# Substitutions in a minibinder against a Lentilactobacillus oxidoreductase

One phenylalanine of the NAD(P)H-dependent oxidoreductase from Lentilactobacillus offers a binder two kinds of contact: a strand backbone for hydrogen bonding and an aromatic ring for packing. The 63-residue minibinder examined here starts out using both. All structures and binding effects are computed, not measured.

Target sequence: MKTILIFDHPYTLAASHNQPHFRSYSAAVAQKVIDHLHQKNINVDIIDLHQDKFDPVMHAEDLNNWRTKRSLNSQVDHYFNQLLQADQIIFVFPIWWELMPAMTKGFIDKVLSVNYSAMNDRASGNTK

Starting binder: DDISEVFKGFKIKRADKNGPIVIMVDKNGTIVIIYRFPPKKKKKKKKKKFLKRLFRFLRKVFQ

Backbone model:
Amino acid sequence: MKTILIFDHPYTLAASHNQPHFRSYSAAVAQKVIDHLHQKNINVDIIDLHQDKFDPVMHAEDLNNWRTKRSLNSQVDHYFNQLLQADQIIFVFPIWWELMPAMTKGFIDKVLSVNYSAMNDRASGNTK
Amino acid sequence: DDISEVFKGFKIKRADKNGPIVIMVDKNGTIVIIYRFPPKKKKKKKKKKFLKRLFRFLRKVFQ
């Protein structure tokens, strides 16, 4: 079994350790999930949106690519392919002012809305 | 799928009765969403369909 964990907090996942003044409760929760999965011998790959400097904004070029069923960019393609290889997807994020954080919202908009046609020839070198 | 020990003190807010989605919230406002794909035998063309279902579900819950 393979799990992809998508984590969203400005302090990143590293904030689960050794920095009380910069500690993130959400990072502590994510680390507990990771530790539990490891104890069960489950592979966990981490997408840390802030660490990756993921761009959550739908720019004009992105919208045009989405509208014409083309790939938005290589980072989005890579994330989408990671999701396709996983058996389980886990999101961990805080609620900001009763709303989902911007990076998680952008991930959902850009990565989960990818058109099938745009991804049809995106096999990670397994084409032919 | 016994992540329940990790999530002591979390409230299960939503599970799609016919879907693989569980949403949990703790007292400090951290949200955990767990989504499981069906068995690998239905892998490639079903996974894209399931990702679209996940997308629609999240839009509905967090609009």
């Amino acid at each position: 079994m393979k799990t992809i964990l998508i984590f969203d907090h400005p302090y990143t996942l590293a904030a689960s350790h050794n920095q009380p003044h910069f500690r993130s409760y959400s990072a502590a929760v994510a680390q507990k999930v990771i530790d539990h999965l490891h104890q069960k011998n489950i592979n966990v790959d981490i997408i840390d949106l802030h660490q990756d400097k993921f761009d959550p904004v739908m720019h004009a070029e992105d919208l045009n690519n989405w509208r014409t069923k083309r790939s938005l960019n290589s980072q989005v393609d890579h994330y989408f392919n990671q999701l396709l290889q996983a058996d389980q997807i886990i999101f961990v994020f805080p609620i900001w002012w009763e709303l989902m954080p911007a990076m998680t919202k952008g991930f959902i908009d850009k990565v989960l809305s990818v058109n099938y046609s745009a991804m049809n020839d995106r096999a990670s070198g397994n084409t032919k | 799928d016994d992540i329940s020990e990790v999530f002591k003190g979390f409230k299960i807010k939503r599970a799609d009765k016919n879907g693989p989605i569980v949403i949990m919230v703790d007292k400090n406002g951290t949200i955990v969403i767990i989504y499981r794909f069906p068995p690998k035998k239905k892998k490639k063309k079903k996974k894209k369909k399931f990702l679209k279902r996940l997308f629609r579900f999240l839009r509905k819950v967090f609009q």

That phenylalanine is target F93. The binder's third strand pairs with target I89, F91, F93 and I95, while its first helix lies against target V33 and H36. Its second helix covers a hydrophobic surface that includes target F80, L83, I108 and L112. Below, residues belong to the binder unless assigned to the target.

## D2P+K48I

D2P+K48I is a predicted gain for binding and becomes the current lead. P2 keeps the first helix's backbone hydrogen bond to target H36. In the second helix, K48 touches target F80, L84 and Y116, whereas I48 touches only F80. An uncharged side chain may suit this nonpolar patch, but the contacts alone do not explain the gain.

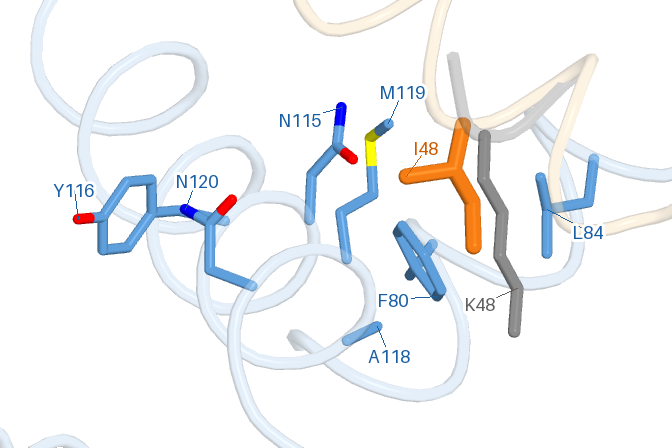
K48I near target F80, L84 and Y116, with the old side chain gray, the new one orange and target residues blue. Dashes in these pictures mark polar contacts in a single prediction; the text counts only contacts that most of the models share.

## I3F+D26L+L51H

The I3F+D26L+L51H design is expected to be a worse binder and is set aside. F3 reaches target I90 as well as L37, and L26, in the second strand, trades a hydrogen bond to target Y25 for packing against target V29. The more polar H51 loses leucine's contact with target L83. The whole pose shifts, obscuring which substitution is responsible.

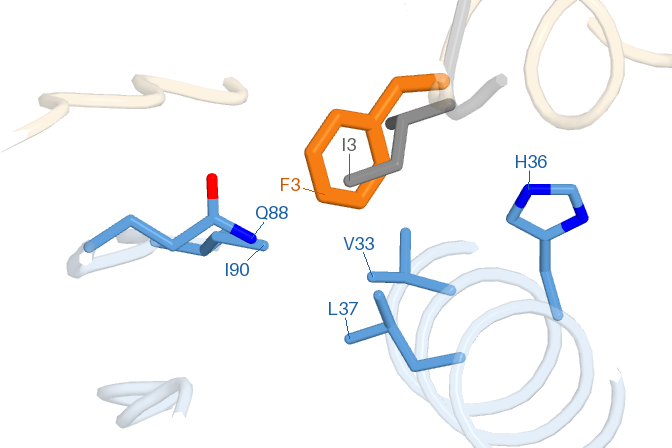
I3F near target V33, L37 and I90.

## F10M+Y35A+R59K

For modelled complex formation, F10M+Y35A+R59K makes essentially no difference, and the current lead stands. Loop residue M10 lets go of target V29, while A35 keeps the backbone bond to target I89 without tyrosine's packing. K59 preserves the salt bridge to target D109 but approaches the like charge of target K105. Neither aromatic ring appears essential here.

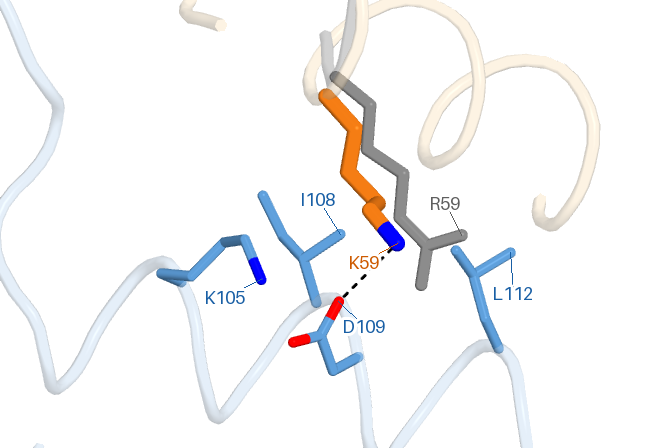
R59K beside target K105, I108 and D109.

## P2A+N28V+T30L+R36N

P2A+N28V+T30L+R36N is a large predicted loss for binding and is discarded. A2 and V28 retain their contacts with target H36 and Y25, respectively, and N36 settles against target Q88. In the pairing strand, L30 reaches target F93 but lacks threonine's hydroxyl for bonding to target S26. K52 also leaves target L112, and no single cause can be isolated.

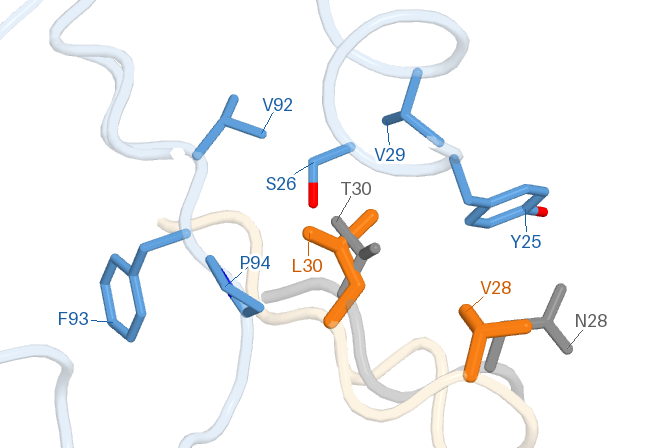
T30L and N28V with target Y25, S26, V29 and F93.

## V6W+G29V+V32F

The prediction marks V6W+G29V+V32F as a far worse binder, so the current lead is kept. W6 leaves target K32 for L37 and K40, V29 meets target Y25, and F32 adds target V33 and I90. Meanwhile, P2 loses its hydrogen bond, and N28 and T30 separate from target Y25. The added bulk may displace neighbours that already fit.

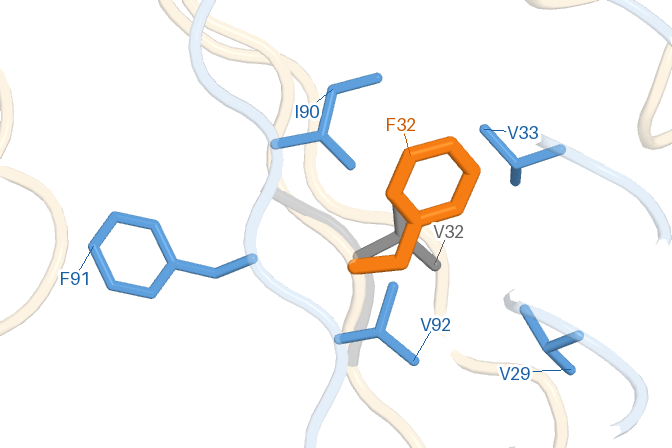
V32F among target V33, I90 and V92.

## T30I+K47R

The computed consequence of T30I+K47R for complex formation is a gain, and both substitutions are carried forward. I30 gives up the hydrogen bond to target S26 but still lies against target Y25, S26 and V29, and adds P94. That bond is therefore apparently dispensable, and isoleucine, β-branched like threonine, may suit the strand better than leucine. R47 maintains the bonds to the backbone of target L84 and A86, and nearby I48 and L51 gain packing, so either substitution could be responsible.

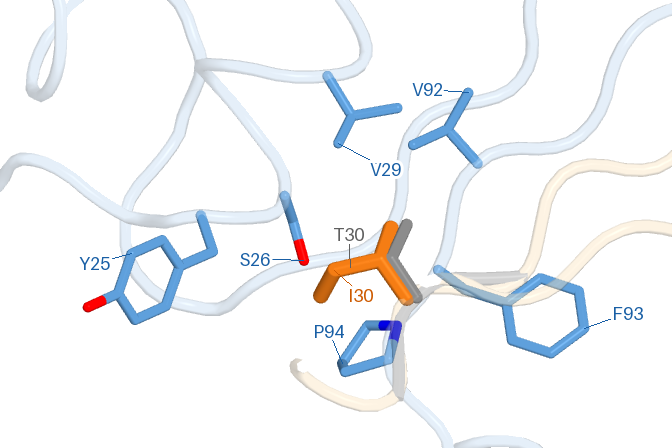
T30I beside target Y25, S26, V29 and P94.

## I3N+I31V+R56I+R59S

I3N+I31V+R56I+R59S is a large loss for predicted binding and is dropped. Position 3 still only grazes target H36, V31 keeps target F93 and I95, and I56 stays on target L112. The clearest change is in the second helix, where the short S59 forfeits the salt bridge to target D109 and contact with target K105. This may contribute, although it is not tested alone.

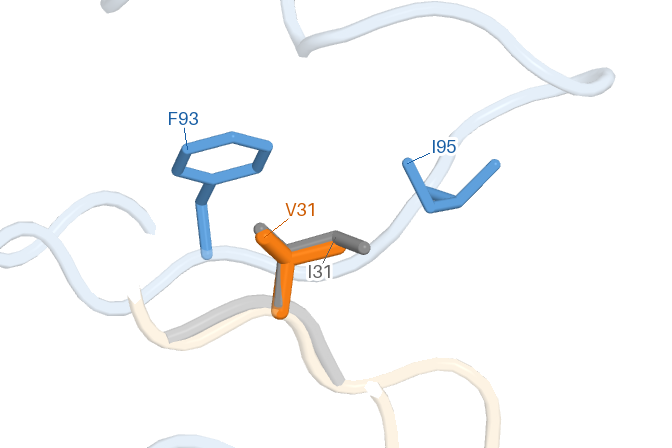
I31V against target F93 and I95.

## I31V+Y35A+K52R+L58I

I31V+Y35A+K52R+L58I is expected to give a better binder and becomes the current lead. V31 and A35 preserve the strand pairing, although A35 again sheds packing against target I89. I58, like leucine, rests on target F91 and I108. R52 stays against target L112 and adds a hydrogen bond to the backbone of target V114, while K44 gains one to target Y116. These new bonds plausibly help, and I31V is evidently tolerable in this company.

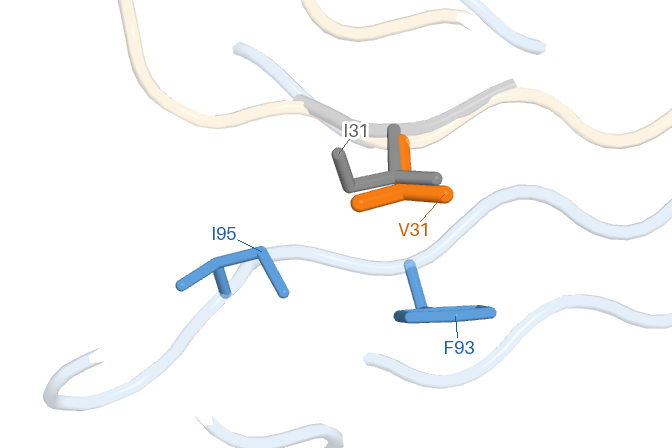
I31V with target F93 and I95.

## I58L+F62W

For modelled complex formation, I58L+F62W means a loss, and neither substitution is kept. L58 holds target F91 but loses I108, while W62, at the end of the second helix, meets the same target F93, I95 and M100 as phenylalanine. The salt bridge from K40 to target D87 also disappears. The larger indole or the altered branching may seat the helix less well.

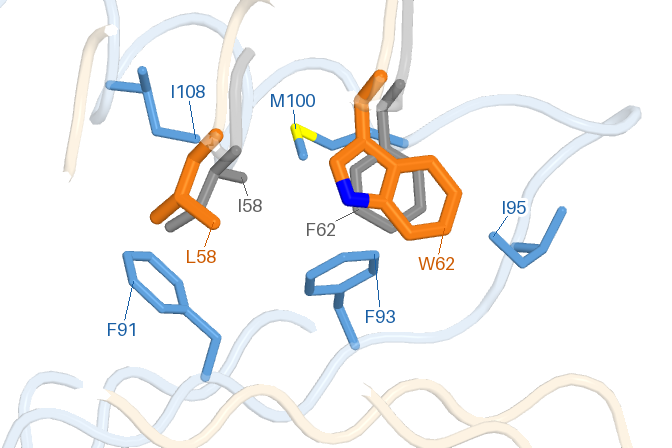
F62W and I58L near target F91, F93, M100 and I108.

## A35Q+F55I

A35Q+F55I is a large predicted loss for binding and is rejected. Q35 adds nothing to alanine's backbone bond with target I89. F55, in the second helix, contacts target L83, F91, F107, I108, V111 and L112, whereas I55 reaches only target L112 and S113. Vacating this hydrophobic pocket may be costly, but so may a polar glutamine at position 35.

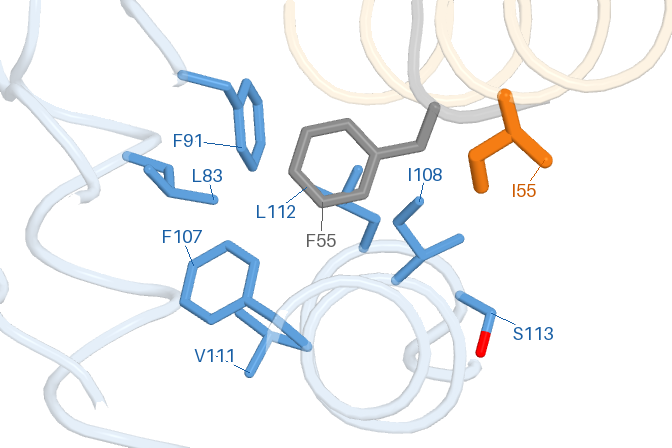
F55I among target L83, F91, F107, L112 and S113.

## F7L+F37Y+F55R

The prediction marks F7L+F37Y+F55R as a better binder, making it the current lead. L7 keeps the contact with target V33, and I3 now lies against target V33 and L37. In the loop after the pairing strand, Y37 adds a hydrogen bond to the backbone of target L83, presumably through its hydroxyl. R55 retains only target L112 from the pocket, so a ring at this position is not required, although the other substitutions may be compensating.

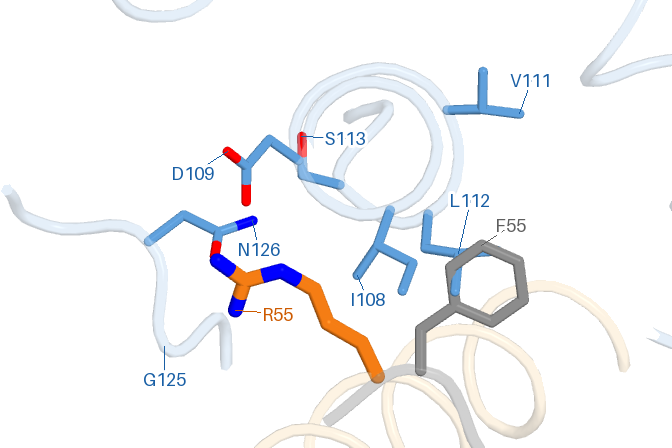
F55R near target I108, D109 and L112.

## S4V+I34V

S4V+I34V has no appreciable consequence for computed complex formation and is not adopted. Position 4, in the first helix, has no lasting contact with the target in either form. V34 covers target Q88 and I90 as isoleucine does, suggesting that the extra carbon matters little.

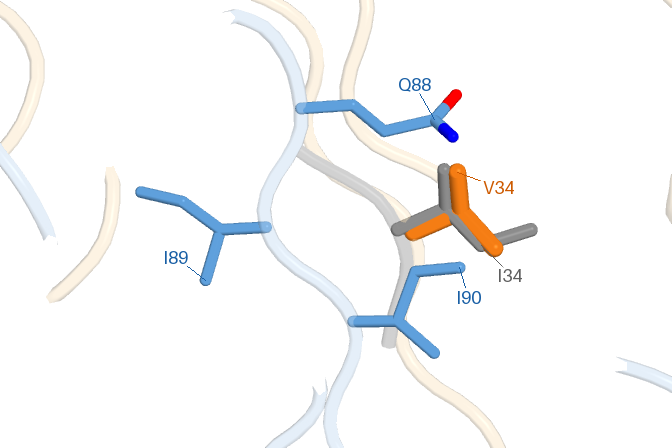
I34V beside target Q88, I89 and I90.

## V31M+V32I+R36T+R59T

V31M+V32I+R36T+R59T is predicted to be binding-neutral, leaving the current lead in place. M31 keeps target F93 and I95, I32 makes firmer contact with target I90 and V92, and T36 still hydrogen-bonds to target Q88. R59 has no stable target partner in the current lead, which may explain why its replacement is tolerated here.

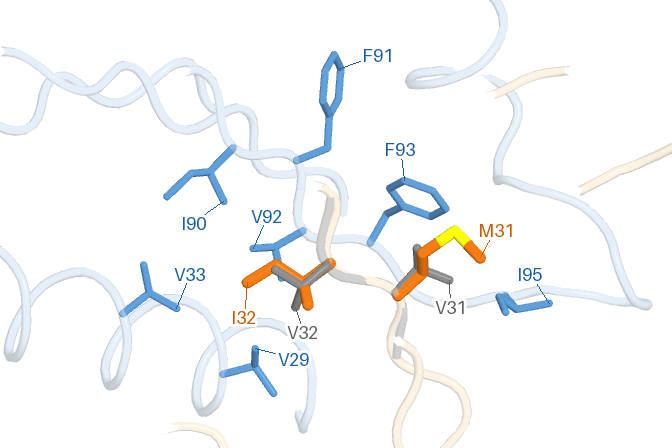
V31M and V32I along target I90, V92, F93 and I95.

## L51F+R52Y

The L51F+R52Y design is expected to bind worse and is set aside. F51 adds target L84 and I89 to leucine's partners, target F80, L83 and L112. Y52 merely brushes target L112, as R52 does target V114. The contacts do not explain the loss, though the ring at position 51 may crowd the interface.

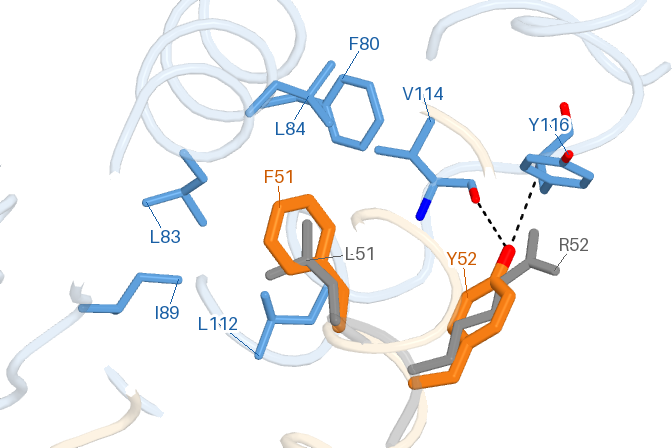
L51F and R52Y near target F80, L83, L112 and V114.

## D1S+P39K

For modelled complex formation, D1S+P39K makes no real difference, and the current lead is unchanged. Neither loop position engages the target steadily before or after, so the altered charges probably have little to act on.

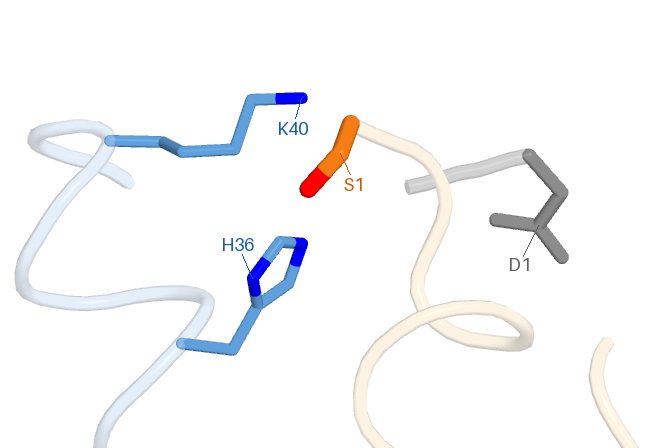
D1S near target H36 and K40, with the old binder laid onto the new pose.

## I3N+N28M+V31M+R47H

I3N+N28M+V31M+R47H is a predicted loss for binding and is discarded. M28 and M31 preserve the existing contacts. Polar N3, however, abandons target V33 and L37, and L7 also leaves target V33. The shorter, largely neutral H47 keeps the bond to target L84 but loses the bond to target A86 and the salt bridge to target D87. Either region could account for the result.

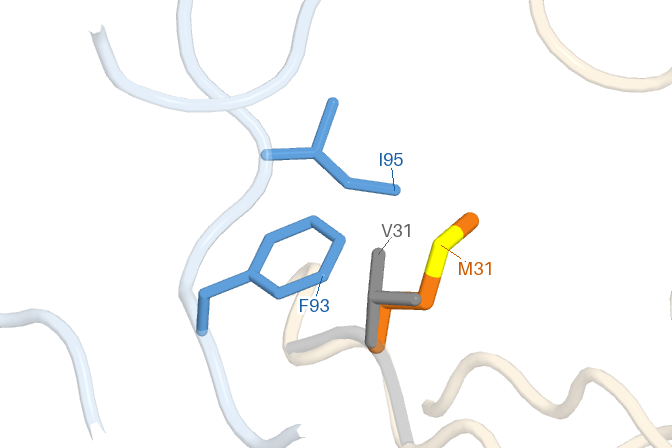
V31M against target F93 and I95.

## G29I+I34V+A35G+R52Q

G29I+I34V+A35G+R52Q is predicted to be a far worse binder and is not retained. The binder cannot be placed reliably, so its new contacts are unknown. In the current lead, G29 and A35 bond to target I95 and I89 at opposite ends of the pairing strand. Bulk at one end and a flexible glycine at the other may disrupt that pairing.

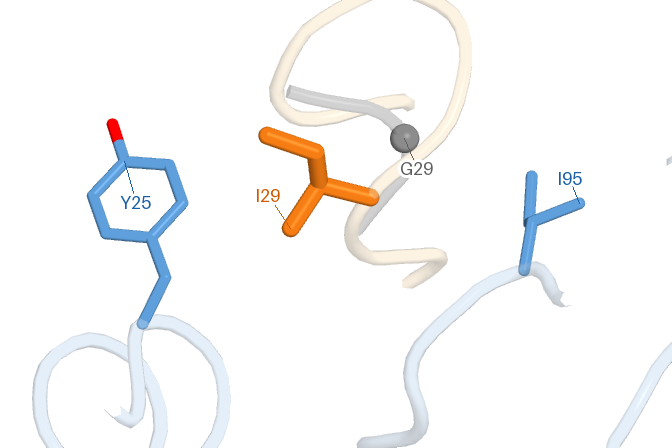
G29I with target Y25 and I95.

## The resulting design and the target's preferences

The best design is the one produced by F7L+F37Y+F55R. Relative to the start it carries D2P+F7L+T30I+I31V+Y35A+F37Y+K47R+K48I+K52R+F55R+L58I, and it is predicted to bind far better, with a confidently modelled interface.

Final binder: DPISEVLKGFKIKRADKNGPIVIMVDKNGIVVIIARYPPKKKKKKKRIKFLRRLRRFIRKVFQ

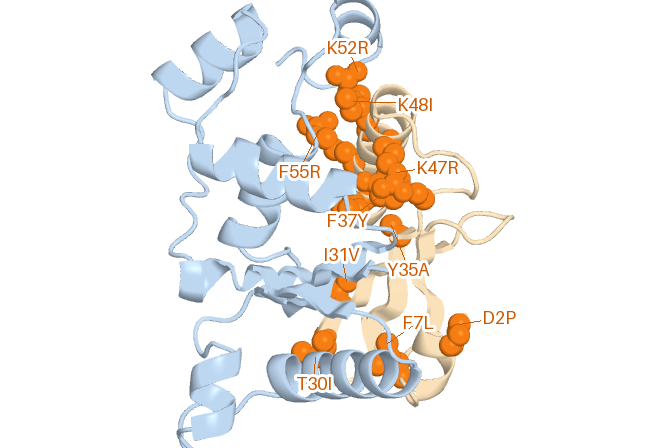
The final complex, with the target pale blue, the binder pale orange and side chains that differ from the start as orange spheres.

Because every design combines substitutions, preferences at single positions remain inferences. The predictions favor a strand whose backbone pairs with target I95, F93, F91 and I89 through positions 29, 31, 33 and 35, with glycine at 29, β-branched hydrophobic residues from 30 to 34, and alanine sufficing at 35. On one flank, they favor aliphatic residues at 3 and 7 against target V33. On the other, they favor aliphatic residues at 48, 51 and 58 over target F80, L83 and I108, and phenylalanine at 62 against target F93. Tyrosine at 37 and arginine at 47 supply polar anchors to the target segment from L83 to D87.

Designs are predicted to fare worse when they carry bulk at 29, asparagine or phenylalanine at 3, leucine at 30, a ring at 51, or tryptophan at 6 or 62. Overall, the predictions favor moderately sized side chains that preserve the strand pairing and its flanking packing over larger ones that simply touch more of the target.